The target was the ribonuclease P protein component from Desulfobacterales.

Target sequence: MMHPGGERIQKRDKLLKRSKFLYLARYGHSVHNRYFVVAYCSNRFGRPRLGVTVTRKIGGAVVRNRLKRIVREYFRRHRHQIGESRDINVIAKKAAANVSTGQAFAALEYLFGKIREHTD

Starting minibinder sequence: SFKQELFKVVSKNLRKTVKEKLGKDLTELQVDEFFADFYLDVEVNDLTKEQMKKLFKKMAKKLIKELQ

In silico complex, binder last:
């Protein structure tokens, strides 16, 4: 059962094009803490779009899929607070391999709070 | 910014290395792909300047093997 506070993530809510990930890597703003880096930039779509990057250096498939699920669930629950018209790539850092869901949500909440404060 | 300055250095050094070793010029896409992977590792692992130099050499060597 989905968490009651959010809508399902749809295809239109996802960053899918390689060129956009390259753009974020070169030109995007970033904020980070111990567990995550969040790269972001403005978009023209009137809604936030989410990419999630968890490299194989973080862990095996079970660990990586768990982290992706945690990030996507956070986004689903809190997208109304992220602000419109932002492309976002959440990148797991090495320390996130064994992060609890509660710690991960707290870390994401902090980072998305920083993004909300940034208007340029 | 740090990222933009790092891109300039990485791009210049990569193009120079590939030209010296293979006599080839890289496309903008090849440089952008290299930088994206490079910078991802920098961020994921909080690399120091010396670790960045080691990573660059490793990645450049790999790219050169792929282009031969």
């Amino acid at each position: 059962m989905m968490h009651p506070g959010g809508e399902r993530i749809q295809k239109r809510d996802k960053l899918l094009k390689r060129s956009k990930f390259l753009y974020l890597a070169r030109y995007g703003h970033s904020v980070h803490n111990r567990y995550f880096v969040v790269a972001y930039c403005s978009n023209r779509f009137g809604r936030p779009r989410l990419g999630v990057t968890v490299t194989r250096k973080i862990g095996g498939a079970v660990v990586r899929n768990r982290l992706k699920r945690i990030v996507r669930e956070y986004f689903r629950r809190h997208r109304h607070q992220i602000g419109e018209s932002r492309d976002i790539n959440v990148i797991a850092k090495k320390a996130a391999a064994n992060v609890s869901t509660g710690q991960a949500f707290a870390a994401l909440e902090y980072l998305f709070g920083k993004i909300r404060e940034h208007t340029d | 910014s740090f990222k933009q300055e790092l891109f300039k250095v990485v791009s210049k050094n990569l193009r120079k290395t590939v030209k010296e070793k293979l006599g080839k010029d890289l496309t903008e896409l090849q440089v952008d792909e290299f930088f994206a992977d490079f910078y991802l590792d920098v961020e994921v692992n909080d690399l120091t300047k010396e670790q960045m130099k080691k990573l660059f050499k490793k990645m450049a060597k790999k790219l050169i093997k792929e282009l031969q």

All structures and effects on binding described here came from computational prediction, not from laboratory measurement.

## Step 1: F7Y and Y39N

In the starting binder, F7 in helix 1 lay against target R26, while Y39 in helix 2 only grazed target A25. With F7Y and Y39N, the modelled interface improved, and this variant became the template for further substitutions. Y7 kept the packing and added a hydrogen bond to R26, whereas N39 remained peripheral. Binder F35 settled against A25 and R26, and binder K3 traded its hydrogen bond to the A25 backbone for one to target S30. The tyrosine hydroxyl plausibly helped, although the substitutions were not tested separately.

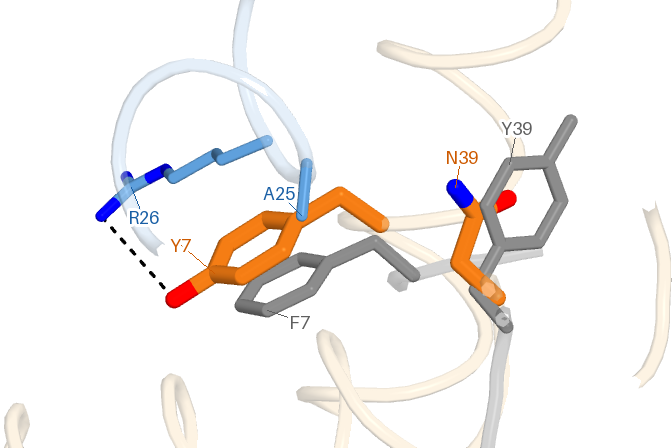
F7Y and Y39N near target A25 and R26, with old side chains in gray, new ones in orange and target residues in blue. Here and below, any dashes link polar atoms that lie close in one sampled model; the text goes by what most predictions agree on, which may be fewer bonds.

## Step 2: F35L and E43D

F35L and E43D altered helix 2, where F35 covered target A25 and R26, and E43 touched target V37 and hydrogen-bonded to S30. Computed binding fell sharply, so the template was retained. The variant could not be placed reliably on the target. Both side chains were smaller and may have fallen short of their partners.

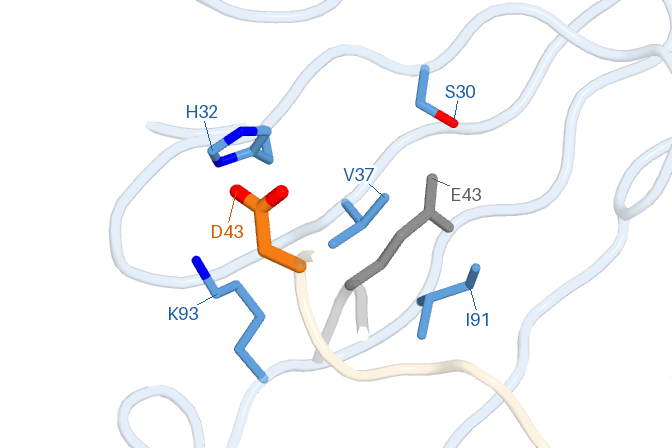
E43D, overlaid on the earlier design's pose, with target S30, H32, V37, I91 and K93.

## Step 3: L40I and V44E

L40I and V44E lay in helix 2, where L40 rested on target T53, T55 and I91, and V44 skimmed the target from I91 to K94. The pair came out far behind in the prediction and was dropped. I40 made only faint contact with T53 and T55, while E44 hydrogen-bonded to T55 and touched target I58 and K93. Placing a charge beside nonpolar I58 may have been costly, but neither substitution was isolated.

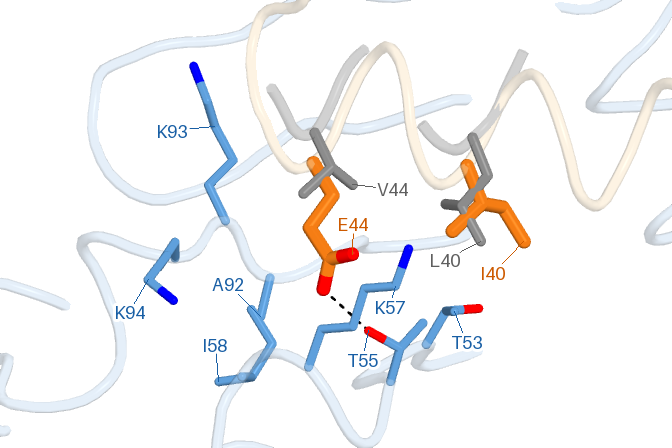
L40I and V44E with target T53, T55, K57, I58 and A92 to K94.

## Step 4: N39M and D46T

N39M replaced a residue at the fringe of target A25, and D46T replaced a loop residue that formed a salt bridge with target K93. Predicted binding was essentially unchanged, and the template stayed. M39 remained marginal, T46 hardly reached K93, and binder F35 lost contact with A25. The salt bridge appeared dispensable, unless methionine offset its loss.

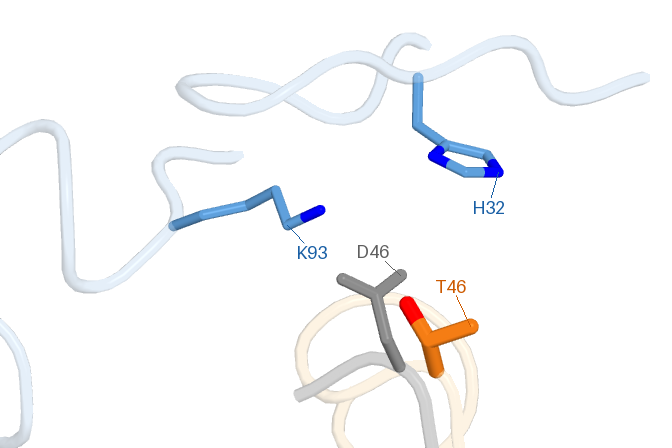
D46T with target H32 and K93.

## Step 5: E43Q

E43Q removed the charge from the helix 2 residue that touched target V37 and hydrogen-bonded to S30. The result was a predicted gain, and the variant became the template. Q43 kept the V37 contact without the hydrogen bond, while binder V44 closed onto target K93 and binder F35 left A25. A neutral side chain probably cost less to shield from water beside nonpolar V37.

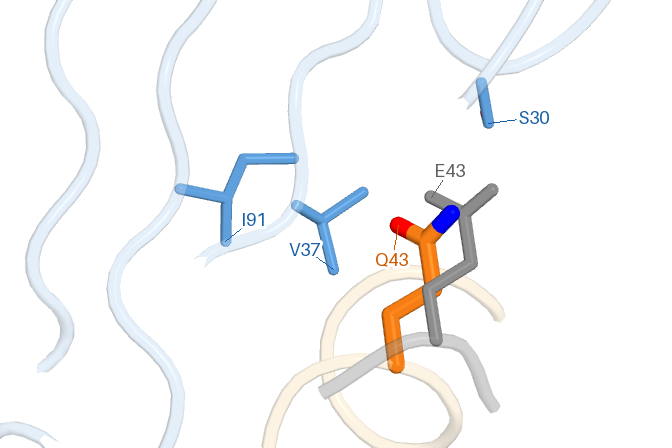
E43Q with target S30, V37 and I91.

## Step 6: Y7D and V44Q

Y7D and V44Q changed both helices. Y7 had lain along target R26 and hydrogen-bonded to it, and V44 had touched target K93 and formed a backbone-to-backbone hydrogen bond with K94. The modelled interface deteriorated severely, and neither substitution was kept. No dependable binding arrangement emerged. Aspartate complemented arginine in charge but lacked the ring's surface, and glutamine made a nonpolar contact polar; either could have been responsible.

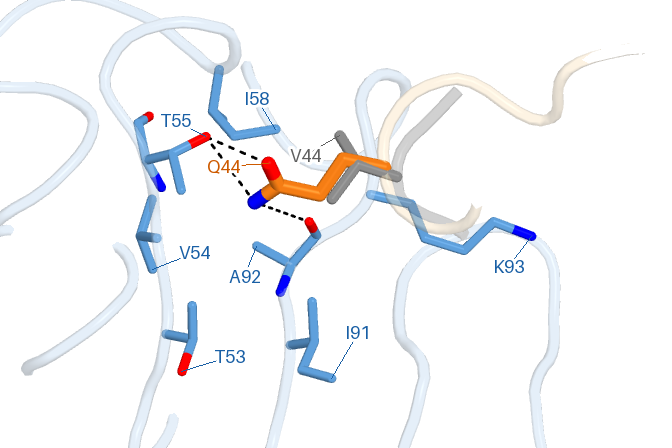
V44Q with target T53 to T55, I58 and I91 to K93.

## Step 7: E28L

E28L replaced a helix 2 glutamate that formed a salt bridge with target R26. It was expected to reduce affinity greatly and was discarded. L28 only brushed R26, suggesting that nonpolar bulk could not replace the charge pairing.

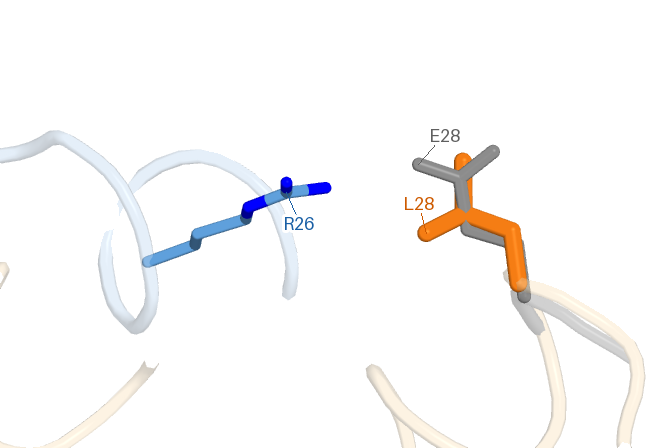
E28L beside target R26.

## Step 8: K3R and Y7R

K3R and Y7R put arginines into helix 1. K3 had hydrogen-bonded to the backbone of target L24, A25 and G28 and touched A25 and R26, while Y7 had packed and hydrogen-bonded with R26. A large predicted loss followed, leaving the template in place. R3 bonded to the backbone of A25, R26 and G28 and leaned on target Y27. R7 still touched R26 but brought like charges together. Repulsion was a likely cause, though the shifted bonding at position 3 may also have mattered.

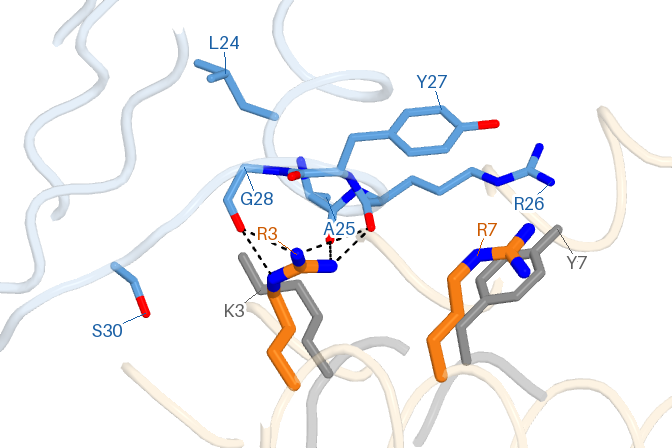
K3R and Y7R with target L24 to G28 and S30.

## Step 9: A36Y

A36Y enlarged a helix 2 residue that scarcely reached target R18, L22 and A25. Computed binding went up, and the substitution joined the template. Y36 nestled against all of these and target F21, and binder F35 regained A25. The ring apparently filled space over a largely nonpolar helical surface that alanine had left uncovered.

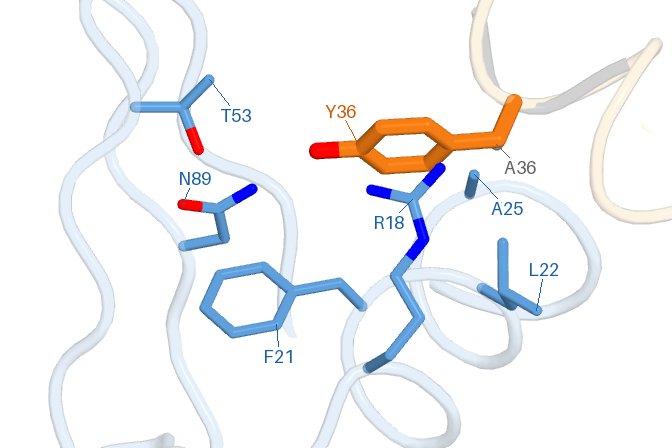
A36Y with target R18, F21, L22, A25, T53 and N89.

## Step 10: F35G

F35G removed the helix 2 ring that covered target A25 and R26. This variant fell far behind the template in the prediction and was set aside. G35 made no persistent target contact, binder Y7 lost its hydrogen bond to R26, and binder V44 lost its packing with target K93. The ring probably supported neighboring contacts, and glycine may also have weakened the helix.

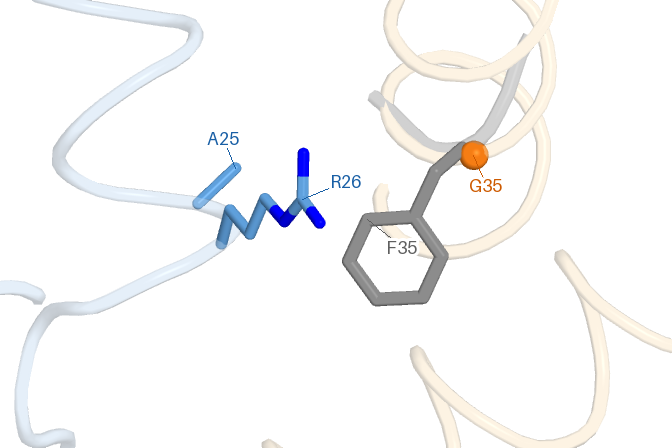
F35G with target A25 and R26.

## Step 11: N39L

N39L changed the helix 2 asparagine that lightly touched target A25. The modelled interface improved, making this variant the template. L39 sat firmly against A25, and binder K3 hydrogen-bonded to target S30. Leucine's compact, branched shape seemed to matter beyond its nonpolar character, since methionine had not achieved this packing in step 4.

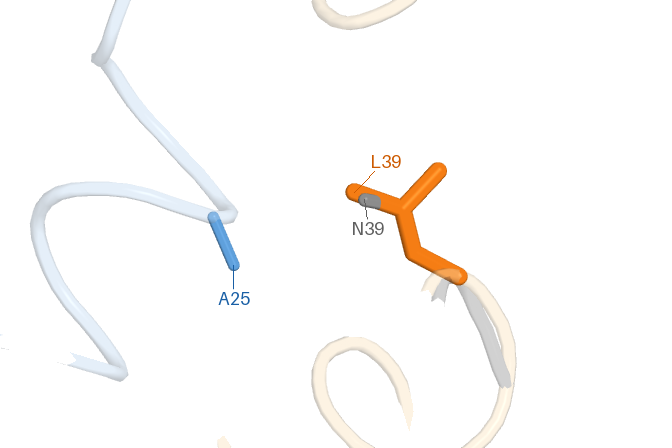
N39L beside target A25.

## Step 12: L40T

L40T put a smaller, more polar residue in helix 2 where leucine contacted target T53, T55 and I91. Computed binding held about level, and the template kept L40. T40 made only glancing contact with T53 and T55. Close packing here was apparently not essential, which suggested that reduced contact at position 40 did not by itself explain step 3.

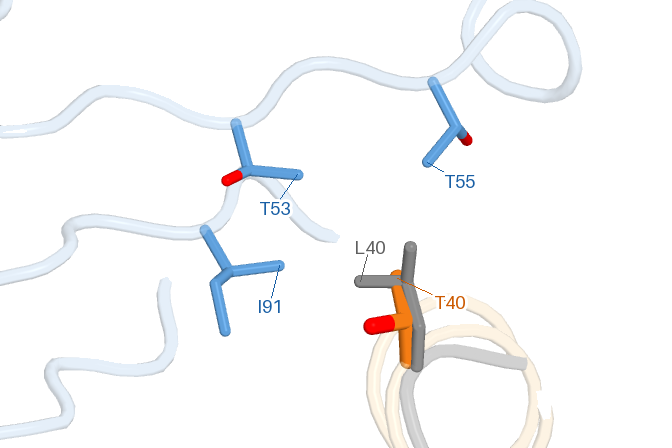
L40T with target T53, T55 and I91.

## Step 13: L40F

L40F placed an aromatic ring at the same site, where leucine met target T53, T55 and I91. The predicted loss was large, and leucine was again retained. F40 touched the same residues, but binder D41 lost its salt bridge to target K57, and binder V44 lost its backbone hydrogen bond to K94. The bulkier ring may have pushed this end of the helix out of position.

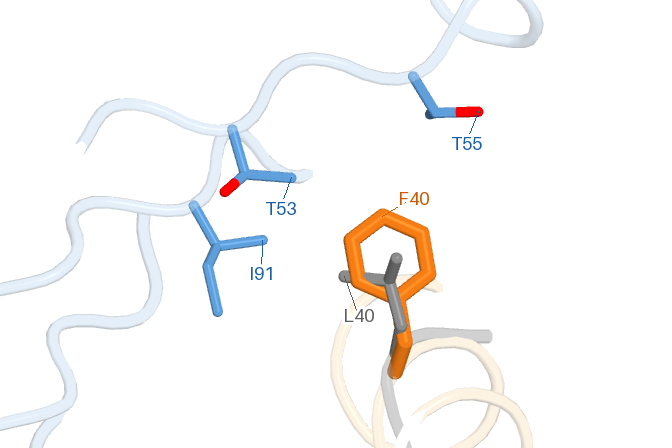
L40F with target T53, T55 and I91.

## Step 14: Y7M

Y7M replaced the helix 1 tyrosine that packed and hydrogen-bonded with target R26. Computed binding went down, and the template was unchanged. M7 preserved the packing but not the hydrogen bond, and binder K3 lost its bond to target S30. This supported the inference that R26 was best served by a ring bearing a polar group.

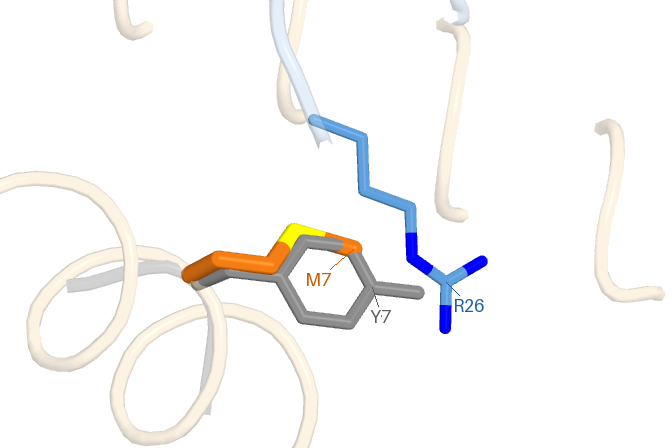
Y7M beside target R26.

## Step 15: L39F

L39F enlarged the helix 2 residue resting on target A25. It came out behind in the prediction and was not adopted. F39 only skimmed A25, as the original tyrosine had, while binder F35 lost contact with target R26 and binder K3 with target S30. An aromatic ring apparently fitted this site less well than leucine.

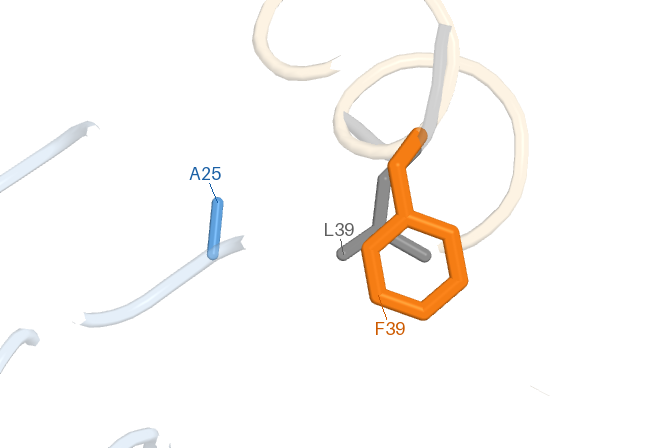
L39F beside target A25.

## Step 16: E28F and L29I

E28F and L29I changed adjacent helix 2 residues: E28 formed a salt bridge with target R26, and L29 grazed target L22. The pair was expected to reduce affinity and was not carried forward. F28 had no stable target contact, and I29 stayed marginal. Loss of the salt bridge was the likelier cause, consistent with step 7, although L29I was not tested alone.

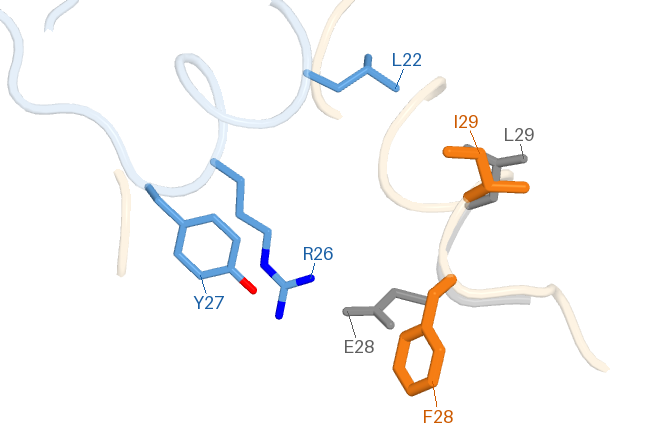
E28F and L29I with target L22, R26 and Y27.

## Final design and interface preferences

The best design was the template from step 11, carrying F7Y, A36Y, Y39L and E43Q relative to the start. Its interface was modelled with confidence, and its predicted binding was far better than that of the starting binder.

Final sequence: SFKQELYKVVSKNLRKTVKEKLGKDLTELQVDEFFYDFLLDVQVNDLTKEQMKKLFKKMAKKLIKELQ

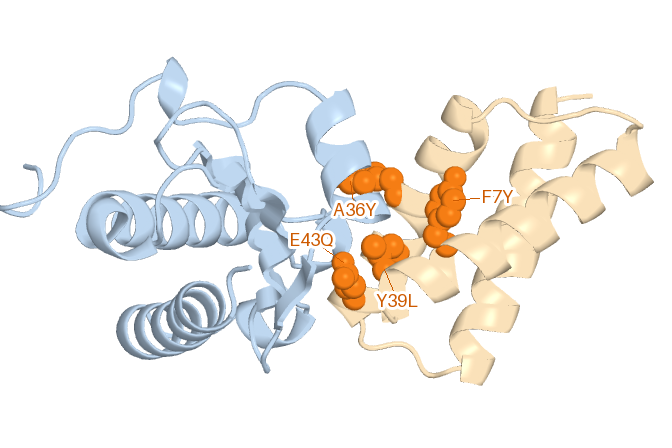
The final complex, with the target in pale blue, the binder in pale orange and side chains that differ from the start as orange spheres.

The predictions favored surrounding target R26 with binder acids and rings: salt bridges from E28 and D32, packing from F35, and a hydrogen-bonding tyrosine at position 7. On the rest of that target helix, they favored tyrosine at binder position 36, over R18, F21, L22 and A25, and leucine at position 39, against A25. Beside target V37, neutral glutamine was preferred to glutamate at position 43.

Binder K3 and V44 anchored to the target backbone and were replaced only in pairs that predicted poorly. Binder E33 and D41 paired with target R18 and K57 but, like D32, were never varied. Position 40 accepted leucine or threonine, and the D46 salt bridge appeared less important.

The predictions argued against nonpolar residues at binder position 28, removal of the ring at 7 or 35, and phenylalanine at 39 or 40. More tentatively, they disfavored a positive charge beside target R26 and polar replacements for binder V44.